The target is a DUF2087 domain-containing protein from Amycolatopsis.

Target sequence: MASPEALVSALADPERLMLFARICTSPDGLPIAEDRHTAKLAMRLVSAGIVTVDGDRYRAVPQAFRDSLAKPANDPLEALFSRGRLTAIPRPGKLRQALLVKLAEQFEPGRVYTEPEVRAKLAAIYEDHAALRRYLVDAGLLQRSNDGRAYGRPAEARSGLETDGRRTHV

Starting antibody Fv, numbered sequentially along each chain: VH: QVQLQQSGAELMKPGASVKISCKATGYSFIDYDIEWVKQRPGHGLEWIGEIDPENGNTNYNEKFKGKATFTADTSSNTAYMQLSSLTSEDSAVYYCARVGGVEPIPMKYWGQGTSVTVSS VL: DIKMTQSPSSMYASLGERVTITCKASQDISNKLSWFQQKPGKSPKTLIYRASNLVDGVPSRFSGSGSGQDYSLTISSLEYEDMGIYYCLQHSSSQSTFGSGTKLEIK

Predicted structure:
Amino acid sequence: MASPEALVSALADPERLMLFARICTSPDGLPIAEDRHTAKLAMRLVSAGIVTVDGDRYRAVPQAFRDSLAKPANDPLEALFSRGRLTAIPRPGKLRQALLVKLAEQFEPGRVYTEPEVRAKLAAIYEDHAALRRYLVDAGLLQRSNDGRAYGRPAEARSGLETDGRRTHV
Amino acid sequence: QVQLQQSGAELMKPGASVKISCKATGYSFIDYDIEWVKQRPGHGLEWIGEIDPENGNTNYNEKFKGKATFTADTSSNTAYMQLSSLTSEDSAVYYCARVGGVEPIPMKYWGQGTSVTVSS
Amino acid sequence: DIKMTQSPSSMYASLGERVTITCKASQDISNKLSWFQQKPGKSPKTLIYRASNLVDGVPSRFSGSGSGQDYSLTISSLEYEDMGIYYCLQHSSSQSTFGSGTKLEIK
Repeated sequence: MASPEALVSALADPERLMLFARICTSPDGLPIAEDRHTAKLAMRLVSAGIVTVDGDRYRAVPQAFRDSLAKPANDPLEALFSRGRLTAIPRPGKLRQALLVKLAEQFEPGRVYTEPEVRAKLAAIYEDHAALRRYLVDAGLLQRSNDGRAYGRPAEARSGLETDGRRTHV
Repeated sequence: QVQLQQSGAELMKPGASVKISCKATGYSFIDYDIEWVKQRPGHGLEWIGEIDPENGNTNYNEKFKGKATFTADTSSNTAYMQLSSLTSEDSAVYYCARVGGVEPIPMKYWGQGTSVTVSS
Repeated sequence: DIKMTQSPSSMYASLGERVTITCKASQDISNKLSWFQQKPGKSPKTLIYRASNLVDGVPSRFSGSGSGQDYSLTISSLEYEDMGIYYCLQHSSSQSTFGSGTKLEIK
């Protein structure tokens, strides 16, 4: 789902705006452009999610504008960050869990990290990086080896049958 | 309002290099190729080549390979052409131009031209 | 490499006269041909694109025609403001090519 800023940016070129208008006013869709310059403009509109390719035609997706407005302007998770850094760790609950899931995304599944590597990644985000690391381990989003020297992001088992991922990355 | 503003006239010596700028305003710079055109008196218009500012890809007229080098700076919305090893045959007016987008019109927008004079 | 042969190289014509300028490509360019007008001391101006489409704001006395290898620009009734040099451009291949130009003078 594109942000309102992304949708505005997609239309911030006069000729791309006119192309979108032409697509909107084509009730059966606008034939896909053979010319590479028009195709480049159209693909900007497709990438923003306001145009889709349907067979050999472009079609407008006006719902994308309504959908962008349904997104909170002040996402509680994003409000925790200022200039890419975390300002505070929320109290235990759903918001903290969402934060920890987001932070865990910095670690590649299946890769083994040393303690200094984990520290460096988390210190770039928050001054009390040791607290973040403890919370990630406590939540099961990072696994720590028995000797405490290695960390890994567990691959989540799906189908309910695989639980060994946490212990194989140490 | 789409505009292409070129740098001013250049008086050069043989063997030097010159860099001509083309500042784009009024549109999304990375979405459109910039083309370069040479005009010598008595020789009409010559297509030099083009650059895609998004990725820096260039396409040169074979005649100008080794003579002209295109770059683009997306932070300043400016395209550049450098001409190397200048000779009197490089004395010309040089234009930048941009495609019109919706039903593409080749070179719909033109810079005002930059005169390069090479005294030999 | 597509060569463009433009004719004539220069011409004189009277006010109100029908004027035709031609361009021939060395191979089929599938209507990917444009016409430009350049007045003295000015940048070129696009008149016609895709062989026959008039750019907005260009007087209706201008028209383009042709297909394949053979293309024409016609001015149905010449006016004083039409003096200048006319160029065709093919953009069918990755190597765009201008015609040599036609200087149009009124007498």

Nothing here was measured; all structures and binding effects are computational predictions.

## Candidate 1

Heavy-chain Ser28Thr, Val99Leu and Ile105Val together are predicted to bind less favorably than the starting design, our first baseline. These are conservative swaps in CDR-H1 and CDR-H3. Neither design settles into a reliable pose, so there are no contacts to explain the difference.

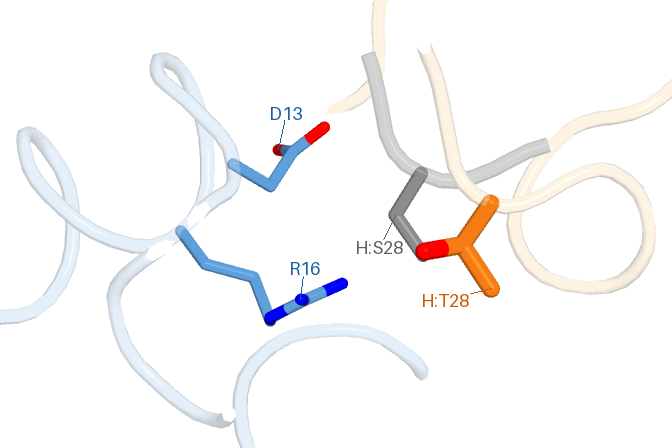
Heavy-chain Ser28Thr near target Asp13 and Arg16, with the old side chain gray, the new one orange and target residues blue. Here and below, any dashes link polar atoms that lie close in one sampled model; the text counts only contacts that most of the models share.

## Candidate 2

Heavy-chain Ser28Thr, Val99Asn and Pro104Tyr, with light-chain Ser94Asp, probably make a worse binder. The swaps add polar groups to CDR-H3 and a negative charge to CDR-L3, but the pose remains uncertain, and none can be blamed individually.

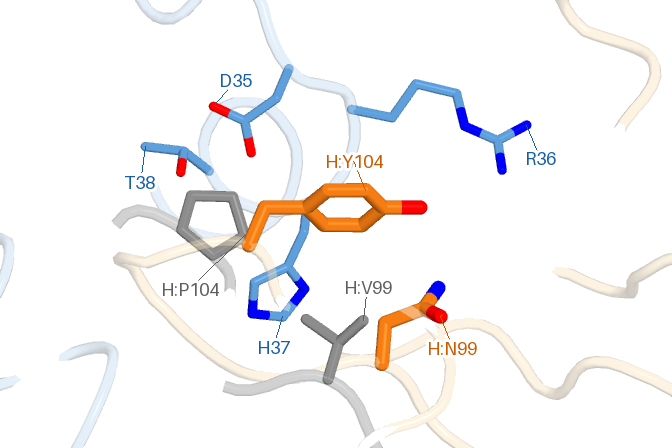
Heavy-chain Pro104Tyr and Val99Asn with target Asp35, Arg36, His37 and Thr38.

## Candidate 3

With heavy-chain Asp33His, Glu50Trp and Arg98His, predicted binding is weaker than the baseline's. Each heavy-chain CDR trades a charged side chain for an aromatic ring. That could remove salt-bridge partners, though without a trustworthy pose this is conjecture.

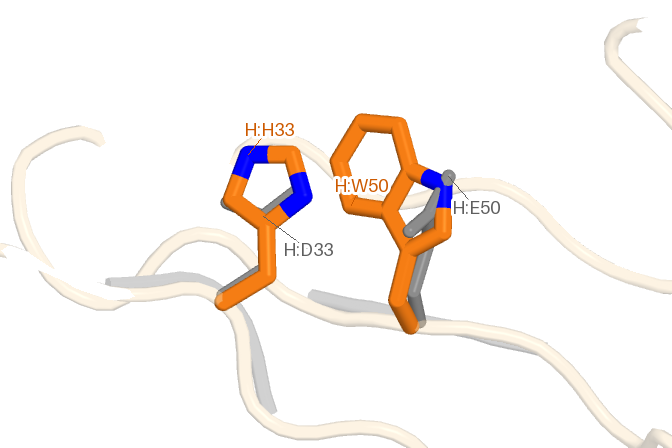
Heavy-chain Asp33His and Glu50Trp, with the old binder laid onto the new pose and no target residue close enough to draw.

## Candidate 4

Simulations put heavy-chain Ile30Thr, Val99Ile, Val102Ser and Pro104Ser below the baseline. The set mostly exchanges hydrophobic side chains for small hydroxyl-bearing ones. Again no binding mode emerges, and we keep the starting design.

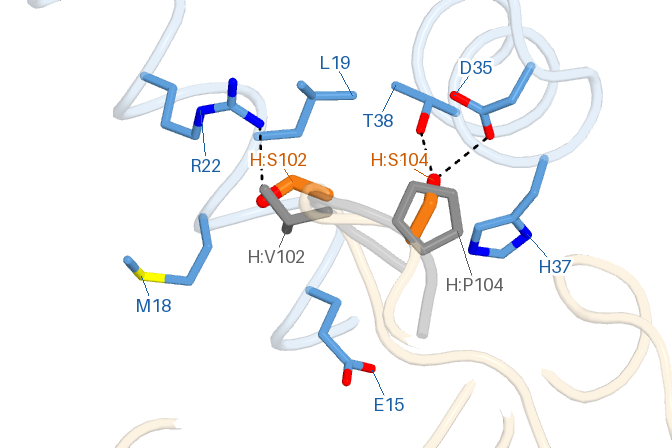
Heavy-chain Val102Ser and Pro104Ser with target residues including Met18, Leu19, Arg22 and His37.

## Candidate 5

Heavy-chain Tyr32Lys, Val102Ser and Pro104Tyr probably give a better binder, and we now have a pose to read. In CDR-H1, Lys32 forms salt bridges with target Asp13 and Glu15 and lies against Leu41. Lysine suits such a site, with a charged tip for the acids and a hydrocarbon stem for the leucine.

In CDR-H3, Ser102 nestles against target Met18 and Leu19 and makes a backbone hydrogen bond with Arg22, while Tyr104 rests on target Asp35 and His37. Both swaps have appeared in losing sets, which makes Lys32 the tempting explanation, but it is not tested alone. All three enter the baseline.

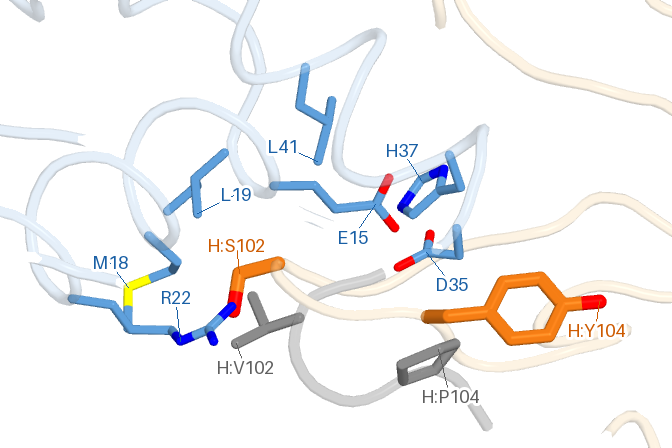
Heavy-chain Val102Ser and Pro104Tyr with target residues including Met18, Leu19, Arg22, Asp35 and His37.

## Candidate 6

The variant with heavy-chain Asp52Glu, Gly101Leu and Tyr109His is predicted to bind far less strongly, and its pose becomes uncertain. In the baseline, Asp52 in CDR-H2 pairs with target Arg36 and Lys40; glutamate keeps the charge but lengthens the reach. Gly101 makes backbone hydrogen bonds with target Glu15 and His37, an approach that may leave no room for leucine. Tyr109 only grazes target Glu15. I suspect the glycine swap most, though the effects cannot be separated.

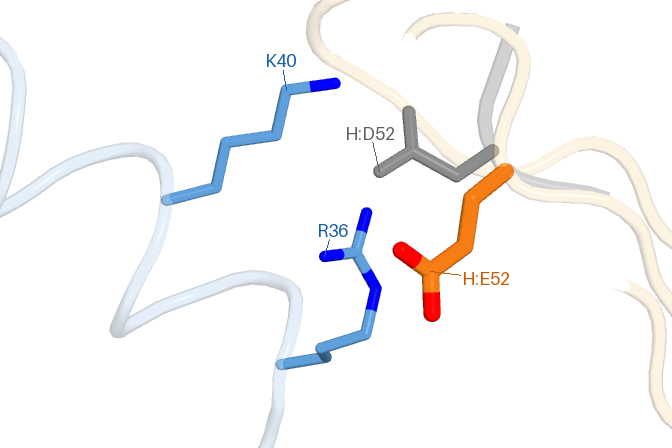
Heavy-chain Asp52Glu beside target Arg36 and Lys40, with the variant laid onto the earlier pose.

## Candidate 7

Heavy-chain Ser28Thr, Ser102Leu and Tyr104Leu give a variant that is expected to bind less favorably than the baseline and has no dependable pose. The swaps put at risk Ser28's hydrogen bond to target Arg83, Ser102's fit against Met18 and Leu19, and Tyr104's contact with Asp35 and His37. Leucine looks a natural partner for the target's hydrophobic pair, but it may be too large for position 102, and at 104 it lacks tyrosine's flat ring.

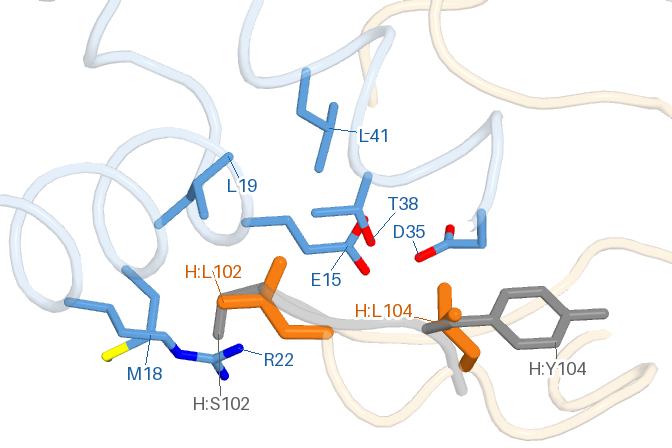
Heavy-chain Ser102Leu and Tyr104Leu with target residues including Met18, Leu19, Arg22 and Asp35.

## Candidate 8

Heavy-chain Val99Asn alone probably makes a far better binder. Valine and asparagine both sit against target His37. The contact changes lie elsewhere: heavy-chain Asp33 gains a salt bridge to target Lys40, while heavy-chain Glu54 loses its own.

A polar amide may suit the histidine's surroundings or subtly reposition CDR-H3, but the contacts do not explain so large a gain. The same swap was part of candidate 2, so its benefit may depend on the surrounding residues. Asn99 joins the baseline.

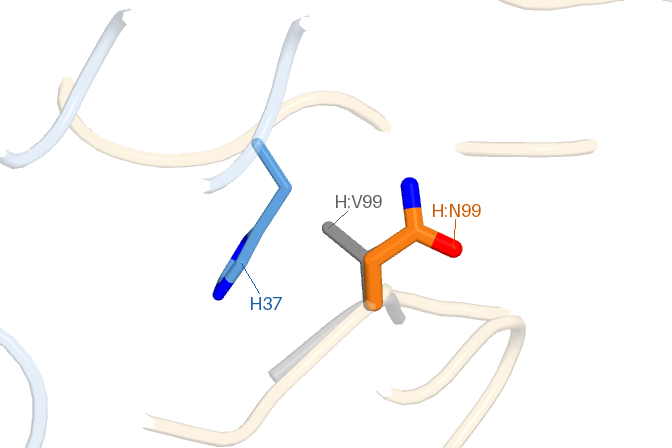
Heavy-chain Val99Asn beside target His37.

## Candidate 9

Heavy-chain Asp33Gln and Glu103Asp, with light-chain Ser30Gly and Gln95His, are predicted to bind more strongly than the baseline. Heavy-chain residue 33 gives up salt bridges to target Arg36 and Lys40; as glutamine, it lies along Arg36 and hydrogen-bonds to its backbone. Heavy-chain Glu50 now contacts and pairs with that arginine, while heavy-chain Asp52 leaves it and packs against Lys40. Removing an acid from this cluster may let the others find better partners.

The shorter heavy-chain Asp103 still touches target Arg22 but loses the salt bridge. Neither light-chain position makes a lasting contact, before or after. No swap can claim the gain alone, and all four are carried forward.

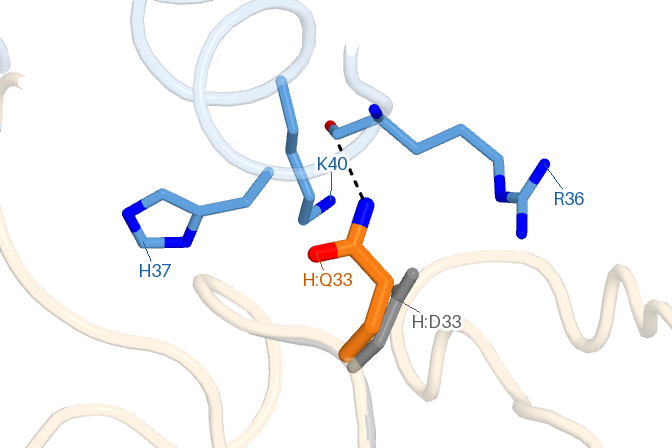
Heavy-chain Asp33Gln with target Arg36, His37 and Lys40.

## Candidate 10

With heavy-chain Asp31Ser, Ser102Arg and Asp103Leu, computed binding is far less favorable, and the pose is no longer reliable. Asp31 in CDR-H1 forms salt bridges with target Arg16 and Arg44, despite sitting near the like-charged Asp13. Serine would relieve that repulsion but forfeit the bridges. The CDR-H3 swaps add a positive charge and remove a negative one beside target Arg22, which plausibly hurts as well.

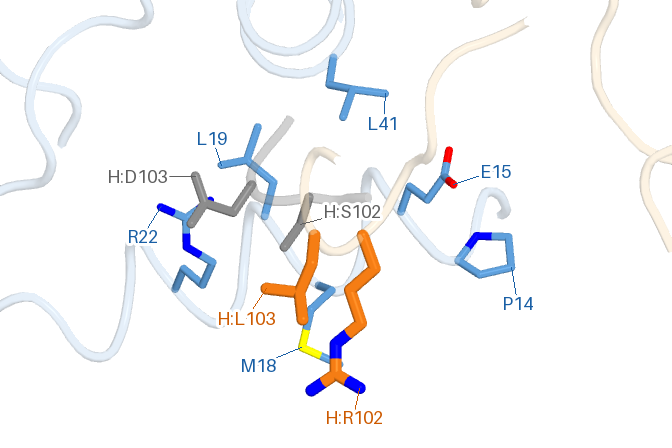
Heavy-chain Ser102Arg and Asp103Leu with target residues including Met18, Leu19 and Arg22, the variant laid onto the earlier pose.

## Candidate 11

Heavy-chain Asp52Gly, Asn59Ser and Asn99Ser probably make a far worse binder. Each shortens a contacting residue: Asp52 pairs with target Lys40, Asn59 leans on Arg36, and Asn99 meets His37. The variant has no convincing pose, perhaps because it sheds both a charge pair and packing along this stretch of the target.

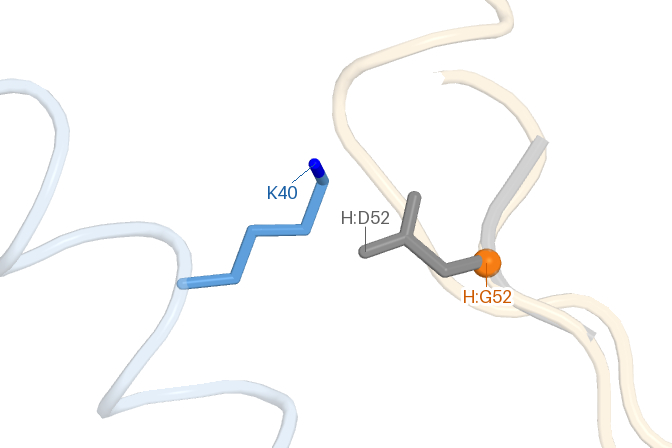
Heavy-chain Asp52Gly near target Lys40, with the variant laid onto the earlier pose.

## Candidate 12

For heavy-chain Ser102Arg alone, predicted binding is far weaker and the pose is lost, so this swap could by itself account for candidate 10. Serine fits against target Met18 and Leu19, with a backbone hydrogen bond to Arg22. Arginine likely crowds that spot and brings like charges together. Since leucine here also belonged to a losing set, limited room is a reasonable inference.

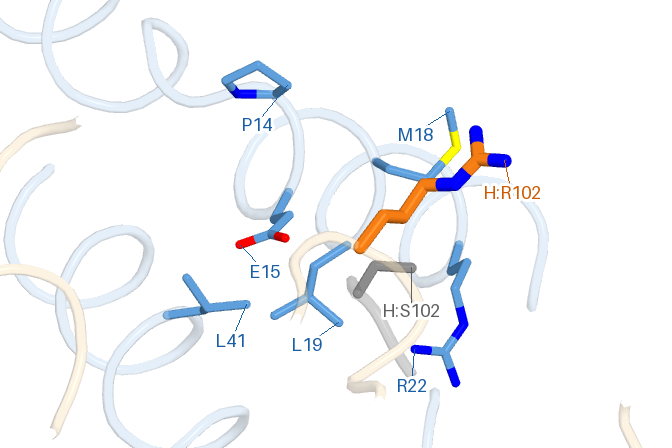
Heavy-chain Ser102Arg with target residues including Met18, Leu19 and Arg22, the variant laid onto the earlier pose.

## Candidate 13

Heavy-chain Asp52Arg and Tyr104Ser, with light-chain Ser94Asp, make modelled binding far less favorable and yield no credible pose. Arg52 reverses the charge facing target Lys40, and Ser104 removes the ring that covered target Asp35 and His37. Light-chain Ser94 makes a backbone hydrogen bond with target Arg36. Aspartate might seem welcome there, but any benefit is hidden in this combination.

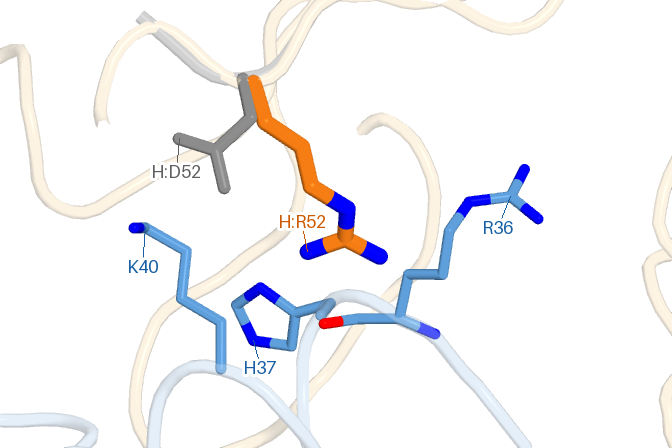
Heavy-chain Asp52Arg with target Arg36, His37 and Lys40, the variant laid onto the earlier pose.

## Candidate 14

Heavy-chain Tyr109Arg probably gives a worse binder. The tyrosine, at the end of CDR-H3, just brushes target Glu15. Arginine could in principle pair with that acid, yet it holds no stable target contact. So small a contact change hardly explains the loss; the ring may help support the loop.

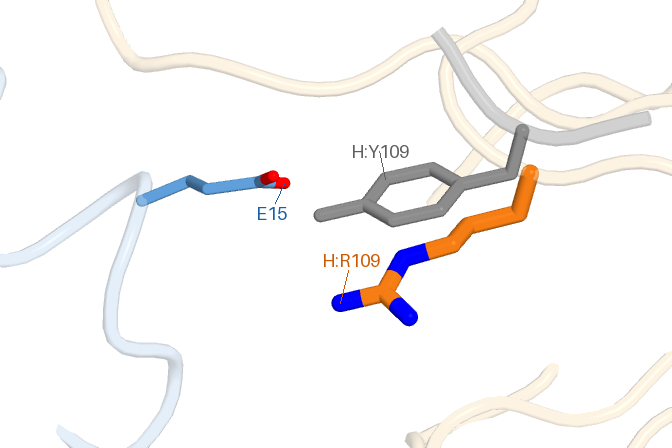
Heavy-chain Tyr109Arg near target Glu15.

## The resulting design

Candidate 9 is the best overall, with a confidently modelled interface and far better predicted binding than the start. It carries heavy-chain Tyr32Lys, Asp33Gln, Val99Asn, Val102Ser, Glu103Asp and Pro104Tyr, plus light-chain Ser30Gly and Gln95His.

Final sequence: VH: QVQLQQSGAELMKPGASVKISCKATGYSFIDKQIEWVKQRPGHGLEWIGEIDPENGNTNYNEKFKGKATFTADTSSNTAYMQLSSLTSEDSAVYYCARNGGSDYIPMKYWGQGTSVTVSS VL: DIKMTQSPSSMYASLGERVTITCKASQDIGNKLSWFQQKPGKSPKTLIYRASNLVDGVPSRFSGSGSGQDYSLTISSLEYEDMGIYYCLQHSSSHSTFGSGTKLEIK

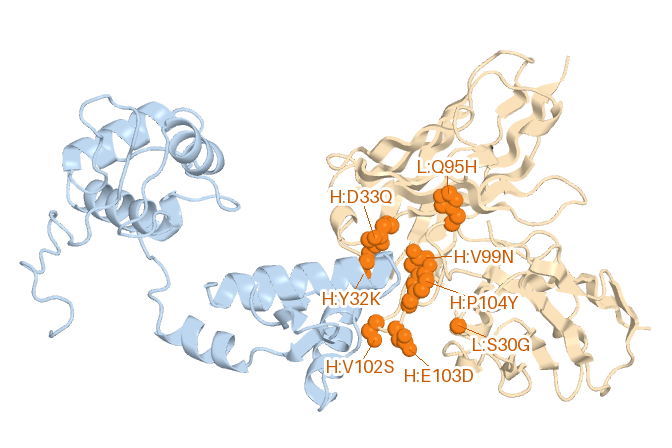
The whole final complex, with the target pale blue, the binder pale orange and side chains that differ from the start as orange spheres.

## What this target wants

The predictions favor charges matched patch by patch across a largely helical surface. Heavy-chain Lys32 and Arg98 meet target Glu15, with Lys32 also reaching Asp13, and light-chain Lys32 meets target Glu34. Heavy-chain acids serve the target's basic residues: Asp31 for Arg16 and Arg44, Glu50 for Arg36, and Asp52 and Glu54 (its bridge restored in this model) for Lys40. A neutral amide at heavy-chain 33 fits alongside target Arg36.

In heavy-chain CDR-H3, the predictions favor asparagine at 99 against target His37, glycines at 100 and 101 for close backbone hydrogen bonding, a small serine at 102 against Met18 and Leu19, and tyrosine at 104 over Asp35 and His37.

They argue most directly against arginine at heavy-chain 102 and, less sharply, at 109. On the weaker evidence of combined swaps, they also discourage adding bulk at heavy-chain 101, losing the ring at 104, or replacing the aspartates at 31 and 52.